The target was a protein kinase domain-containing protein from Bilateria.

Target sequence: MEFKQETFEDDYEAGDQIGSGQFAVVRKCRHRESGVEYAAKFIRKRRTKASRRGVPPEGIQREVAVLMHLNHSNIVKLHDVYENKTDVIVVLELVSGGELFLYLAEREKVSEAEAVVFLRQILEGVCEMHEKNIAHLDLKPENLMLLDSNSTRLKIIDFGLSRKFVSGEEVKEMMGTPEFVESEPLFMIASIILGYSQRKLNKWRLADIPTSASRISSLSLLIDAGRRH

Starting minibinder sequence: GFREQIRELRENIDELSRIVDRKARSGELSPEEARDFRAELDFYEKLYGDVQNQYRKYRRSGSELDRKRLEAWIKILSRPQRQMFREL

A model of the two together, with the target as the first chain:
Amino acid sequence: MEFKQETFEDDYEAGDQIGSGQFAVVRKCRHRESGVEYAAKFIRKRRTKASRRGVPPEGIQREVAVLMHLNHSNIVKLHDVYENKTDVIVVLELVSGGELFLYLAEREKVSEAEAVVFLRQILEGVCEMHEKNIAHLDLKPENLMLLDSNSTRLKIIDFGLSRKFVSGEEVKEMMGTPEFVESEPLFMIASIILGYSQRKLNKWRLADIPTSASRISSLSLLIDAGRRH
Amino acid sequence: GFREQIRELRENIDELSRIVDRKARSGELSPEEARDFRAELDFYEKLYGDVQNQYRKYRRSGSELDRKRLEAWIKILSRPQRQMFREL
Repeated sequence: MEFKQETFEDDYEAGDQIGSGQFAVVRKCRHRESGVEYAAKFIRKRRTKASRRGVPPEGIQREVAVLMHLNHSNIVKLHDVYENKTDVIVVLELVSGGELFLYLAEREKVSEAEAVVFLRQILEGVCEMHEKNIAHLDLKPENLMLLDSNSTRLKIIDFGLSRKFVSGEEVKEMMGTPEFVESEPLFMIASIILGYSQRKLNKWRLADIPTSASRISSLSLLIDAGRRH
Repeated sequence: GFREQIRELRENIDELSRIVDRKARSGELSPEEARDFRAELDFYEKLYGDVQNQYRKYRRSGSELDRKRLEAWIKILSRPQRQMFREL
């Protein structure tokens, strides 16, 4: 996969910083020709292999490759990628409604119907990843964003830790499939969204489902059990 | 402040654990009920770790986003603790 070597600033006008991470800054930007707004994630490249500053090129390429393979309404879309001497600039769908986590914290609880709407979208986005043998590996409420301030549409963001599991390779630290390794984070997210105690959700046995083969069925059962209470 | 709120989250986990143990010994909770409550307390231990991690992030950054996230984590852990006290 090849990144554009053109100057990002020729095509886009960068605006205010809207986020940051250890080796990344996110700015709002506007495509000059179309006027459409995006988020530009400036990822600092590691200068030497021994350096602990910046992201190794392999990690940046992996994040971009993962995003290029994913096409779903509940996953942040990759629009463009530029590269210069110091940064890889990933142009992403602008998601401006704030973290679902903060939305939930402002409310003592949300209705069961609203909770199911959120959880269904999360499961649909996660199913897209898992069908392509990709694990997000940083699923948490902070990485679920609302599209805008008046929307219940949500997007899974931040694929910086994601991995594609390769057929025929064994990763002993991760043992198993994306569905299996992500079941516990999904159970936590569901517990928070539904306002259920962990004890009730343990009765649904989502955490005890033994194989990757039925992960989607298990997640659907979580939704059904939440409706019944 | 935040330090006091976080200490309260820890104290609640410890008190709930003592209540579960006492009621299991007295027979007020069945063995199955006691196991279920203890599993939930184990989950609270994990969430408490998340609160502590976010507190450290906020201490380093001082950012408004990290402050809001810390408040959110505290609320997310405190609500189920209050519910468990009512159940016990």

All structures and binding effects described here were predicted rather than measured, and may be mistaken.

The first mutant of the binder carried F to Y at position 37 and R to M at position 79, and its predicted affinity was essentially unchanged. In helix 2, Y37 lost the contact that F37 had made with target R199. In helix 3, M79 gave up hydrogen bonds to the target backbone at L104, A105 and R107 and lay against Y196 instead. This contact and a new salt bridge from binder K75 to target E108 may have offset the losses. The starting design remained the parent sequence, the best so far and the basis for the next mutant.

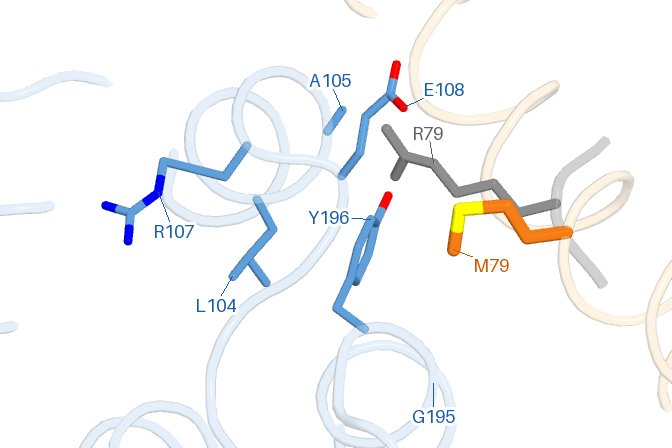
R to M at position 79 (old side chain gray, new orange), with target L104, A105, R107, E108, G195 and Y196 in blue. These views use one predicted model apiece and draw its polar contacts as dashes; the description keeps to bonds found in a majority of the models.

Combining E to V at position 40 with R to P at position 79 gave a poorer predicted binder, which was discarded. Valine could not keep the hydrogen bond from E40 to target S197, proline replaced none of the arginine's contacts, and the binder shifted on the target. Lacking a backbone amide hydrogen, proline may also have distorted helix 3.

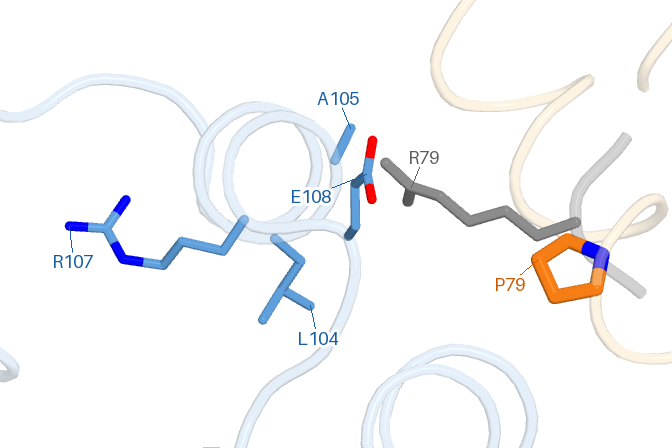
R to P at position 79, with target L104, A105, R107 and E108.

A mutant with F to Y at position 37 and A to P at position 72 was far less likely to bind, by the model. Binder A72 had rested on target F101, but the mutant could not be placed reliably. Since Y37 had been tolerated earlier, albeit alongside another substitution, disruption of helix 3 by proline was the likelier cause.

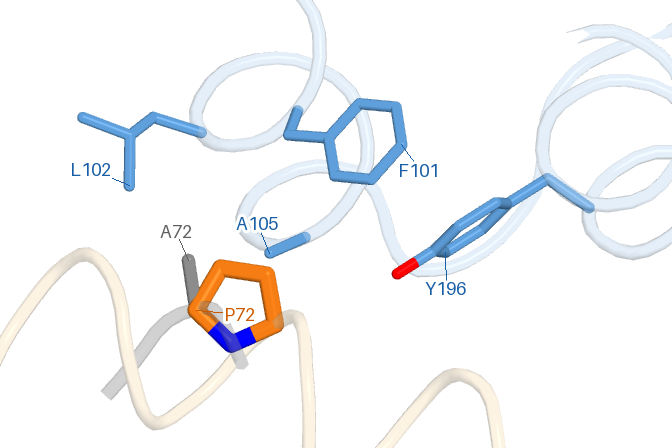
A to P at position 72, with target F101, L102, A105 and Y196.

With D to E at position 36 and R to Y at position 79, predicted affinity decreased. Binder E36 no longer lay against target R199, while Y79 only grazed target G195 and Q198. Tyrosine's single hydroxyl did not reproduce arginine's hydrogen bonds to the target backbone, and, unlike methionine, the ring apparently found no compensating packing.

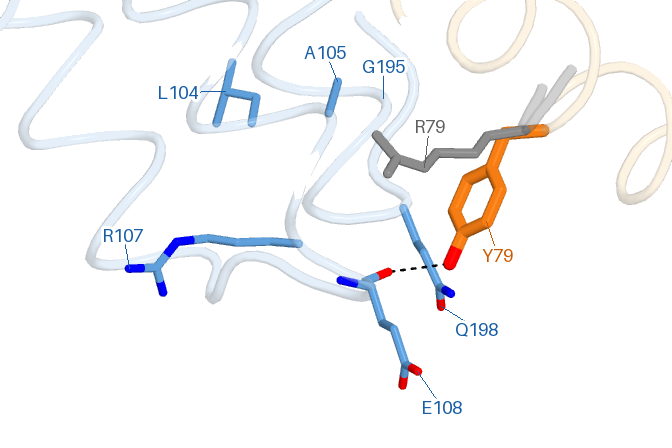
R to Y at position 79, with target L104, A105, R107, E108, G195 and Q198.

The substitutions D to H at position 50 and Y to F at position 55 were predicted to stabilize the complex. Binder H50 settled against target M188, which D50 had scarcely reached, and a largely neutral ring plausibly suited methionine better than a carboxylate did. Binder W73 also gained contact with M188, and E40 formed a hydrogen bond to the backbone of target Q198. Position 55 had no persistent target contact in either form, although an effect on the fold could not be excluded. This mutant became the parent sequence.

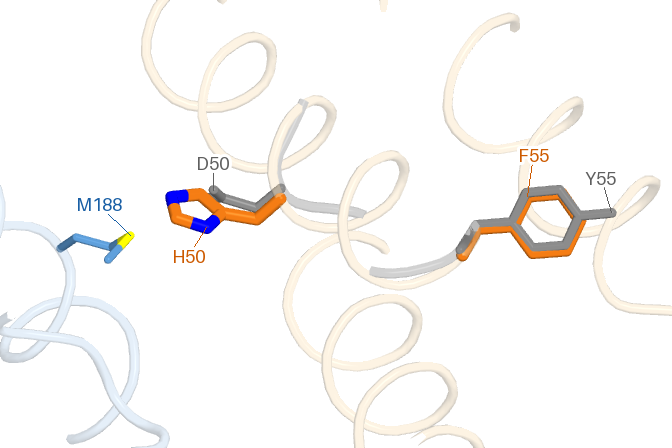
D to H at position 50 and Y to F at position 55, with target M188.

Introducing G to A at position 49 and K to R at position 68 produced a mutant predicted to bind more weakly. Binder R68 stayed against target L102 and added a salt bridge to target E106, while position 49 remained out of contact. However, binder D36 and E40 lost interactions with the target's S197 to R199 segment, which may have outweighed the new charge pair. Neither substitution was kept.

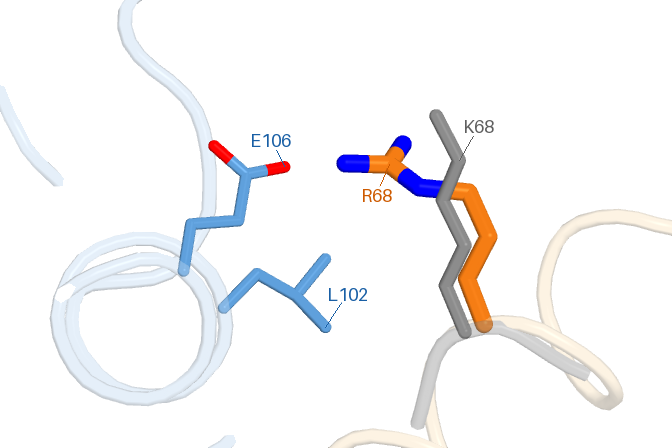
K to R at position 68, with target L102 and E106.

Pairing D to E at position 36 with H to G at position 50 lowered predicted affinity. E36 again failed to maintain contact with target R199. Glycine removed the ring that had covered target M188, and binder W73 also lost its packing there. Both the missing side chain and glycine's low helix propensity could have contributed, and the parent sequence was retained.

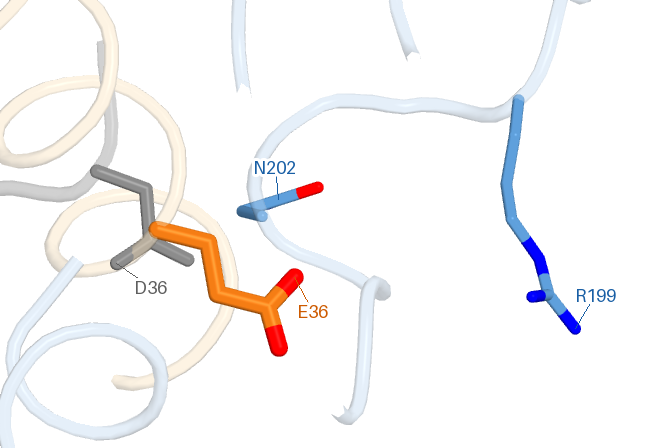
D to E at position 36, with target R199 and N202.

The mutant bearing L to Q at position 47 and A to G at position 72 was a poorer predicted binder than the parent sequence. Polar Q47 lost leucine's contact with target M188, and G72, without alanine's methyl group, merely brushed target F101 and A105. Each substitution withdrew nonpolar surface from a hydrophobic partner, so either could have been responsible.

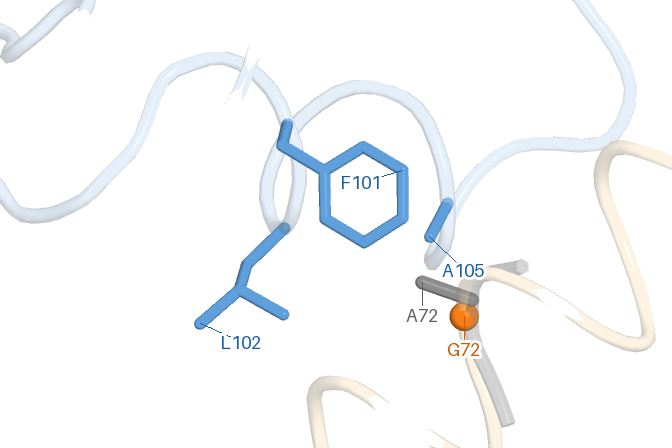
A to G at position 72, with target F101, L102 and A105.

Together, Q to L at position 54 and K to S at position 68 were predicted to destabilize the complex severely. No dependable binding arrangement emerged. In the parent sequence, Q54 had lightly touched target E142, and K68 had lain against target L102. Serine may have been too short to cover that leucine, and L54 ill suited to an acidic neighbor, but these modest contacts did not explain so large an effect.

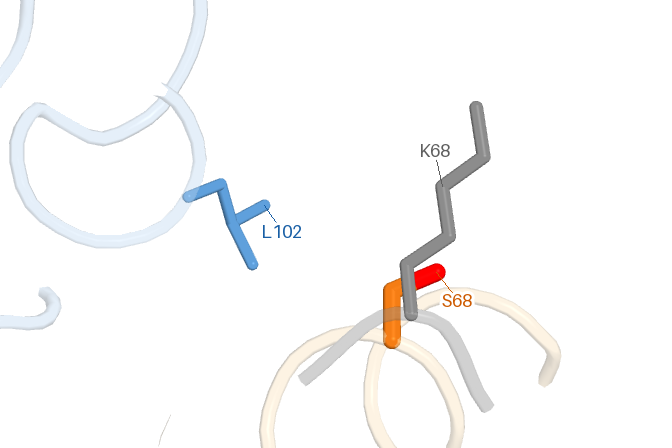
K to S at position 68, with target L102.

After substitution of F to M at position 43 and L to Y at position 65, predicted affinity decreased sharply. Binder M43 retained contact with target F187 and M188 but not S191, and Y65 gained a hydrogen bond to target E99. Meanwhile, binder D36 and E40 lost contacts along target S197 to R199. The rigid phenyl ring may have helped seat helix 2, although its role was not isolated.

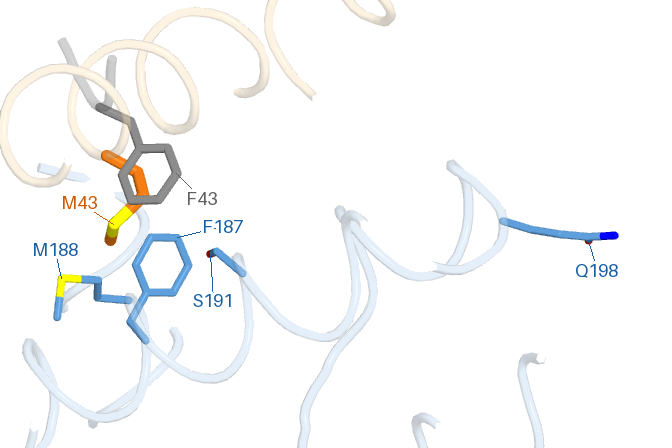
F to M at position 43, with target F187, M188, S191 and Q198.

A mutant combining E to T at position 40 and W to E at position 73 was predicted to bind far more weakly, and its position on the target was uncertain. Binder W73 had nestled among target F101, P141, E142, M188 and I192, forming a hydrogen bond to E142. Glutamate would have put a negative charge in this largely nonpolar site, beside another acid. T40 was probably also too short to reach the backbone of target Q198.

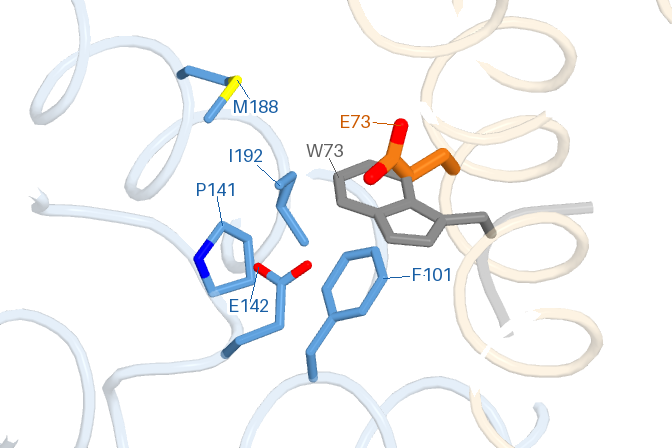
W to E at position 73, with target F101, P141, E142, M188 and I192.

The substitutions R to Y at position 69 and K to Y at position 75 made binding much less likely, by the model, and yielded no trustworthy complex. Binder R69 had formed a salt bridge with target E99 and lain against E142, whereas K75 had only skimmed target A105. Removing the positive charge near those glutamates was therefore the more plausible cause.

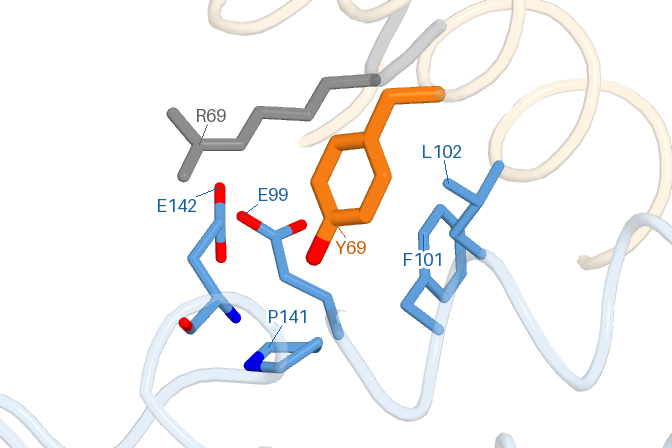
R to Y at position 69, with target E99, F101, L102, P141 and E142.

With R to N at position 69 and A to K at position 72, the mutant was a far poorer predicted binder. Its binding geometry was unresolved, leaving only the earlier contacts as a guide. Short, neutral asparagine could not have kept the salt bridge to target E99, and lysine may have crowded target F101 where alanine had fitted. The parent sequence again stood.

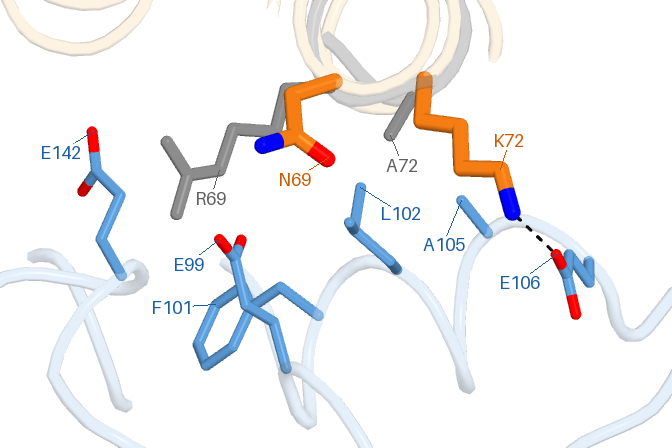
R to N at position 69 and A to K at position 72, with target E99, F101, L102, A105, E106 and E142.

Substituting K to L at position 75 and R to I at position 79 was predicted to destabilize the complex. Binder L75 met target A105 and E108, while I79 met target Y196 at the expense of arginine's backbone hydrogen bonds and salt bridge to target E108. M79 had made a similar exchange without net penalty, but here the binder shifted and lost contacts along target S197 to R199, which may have accounted for the difference. The mutant was set aside.

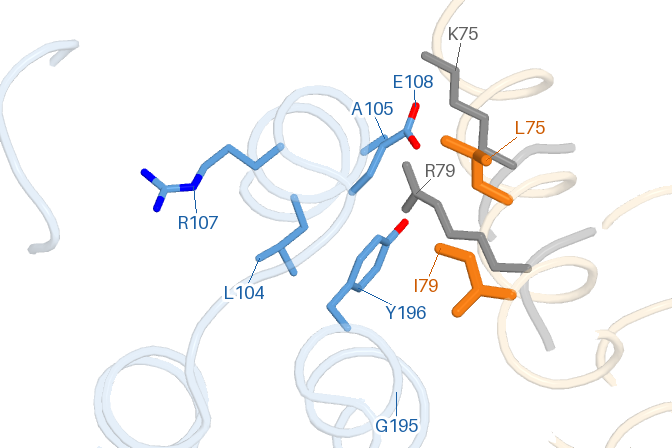
K to L at position 75 and R to I at position 79, with target L104, A105, R107, E108, G195 and Y196.

The mutant with K to Q at position 68 and P to F at position 80 was predicted to bind more tightly. Whereas P80 had made no lasting contact, F80 spread across target S191, I192, G195 and Y196. Binder Q68 preserved the contact with target L102, and R79 regained its hydrogen bond to the backbone of target L104, although some packing was lost, including that of binder W73 on target M188. Burying an aromatic ring and relieving helix 3 of a proline offered the likeliest explanation, but the substitutions were not tested separately. Both were kept.

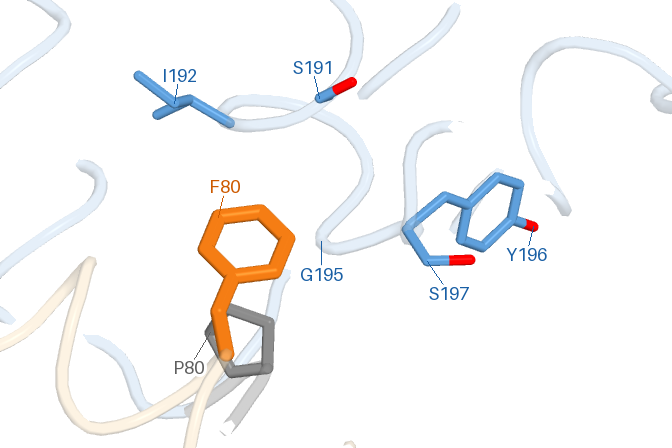
P to F at position 80, with target S191, I192, G195, Y196 and S197.

This mutant was the best design overall and a far better predicted binder than the starting sequence. It carried D to H at position 50, Y to F at position 55, K to Q at position 68 and P to F at position 80.

Final sequence: GFREQIRELRENIDELSRIVDRKARSGELSPEEARDFRAELDFYEKLYGHVQNQFRKYRRSGSELDRQRLEAWIKILSRFQRQMFREL

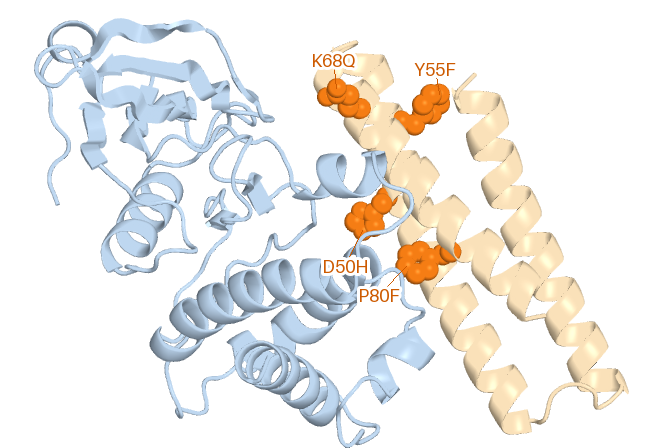
The final complex, with the target pale blue, the binder pale orange and side chains that differ from the start as orange spheres.

Overall, the predictions favored a nonpolar core on binder helices 2 and 3, although paired substitutions left individual contributions uncertain. F43 and L47 covered target M188, a small A72 fitted against target F101, and W73 and I76 met target I192. The improved designs added an aromatic residue at position 80, facing target S191 to Y196, and histidine at position 50 together with phenylalanine at 55. Around this core, the favored polar anchors were binder R69 opposite target E99, R79 along the target backbone from L104 to R107, and D36 and E40 beside target S197 to R199. Position 68 appeared to need enough length to reach target L102, but no charge.

The predictions disfavored mutants that put proline into helix 3, placed charged or polar side chains in the core, trimmed contacting residues to glycine, or removed R69. Of the replacements for R79, only methionine appeared in a mutant without a predicted penalty. New salt bridges or hydrogen bonds did not rescue mutants in which helix 2 loosened its hold on target S197 to R199.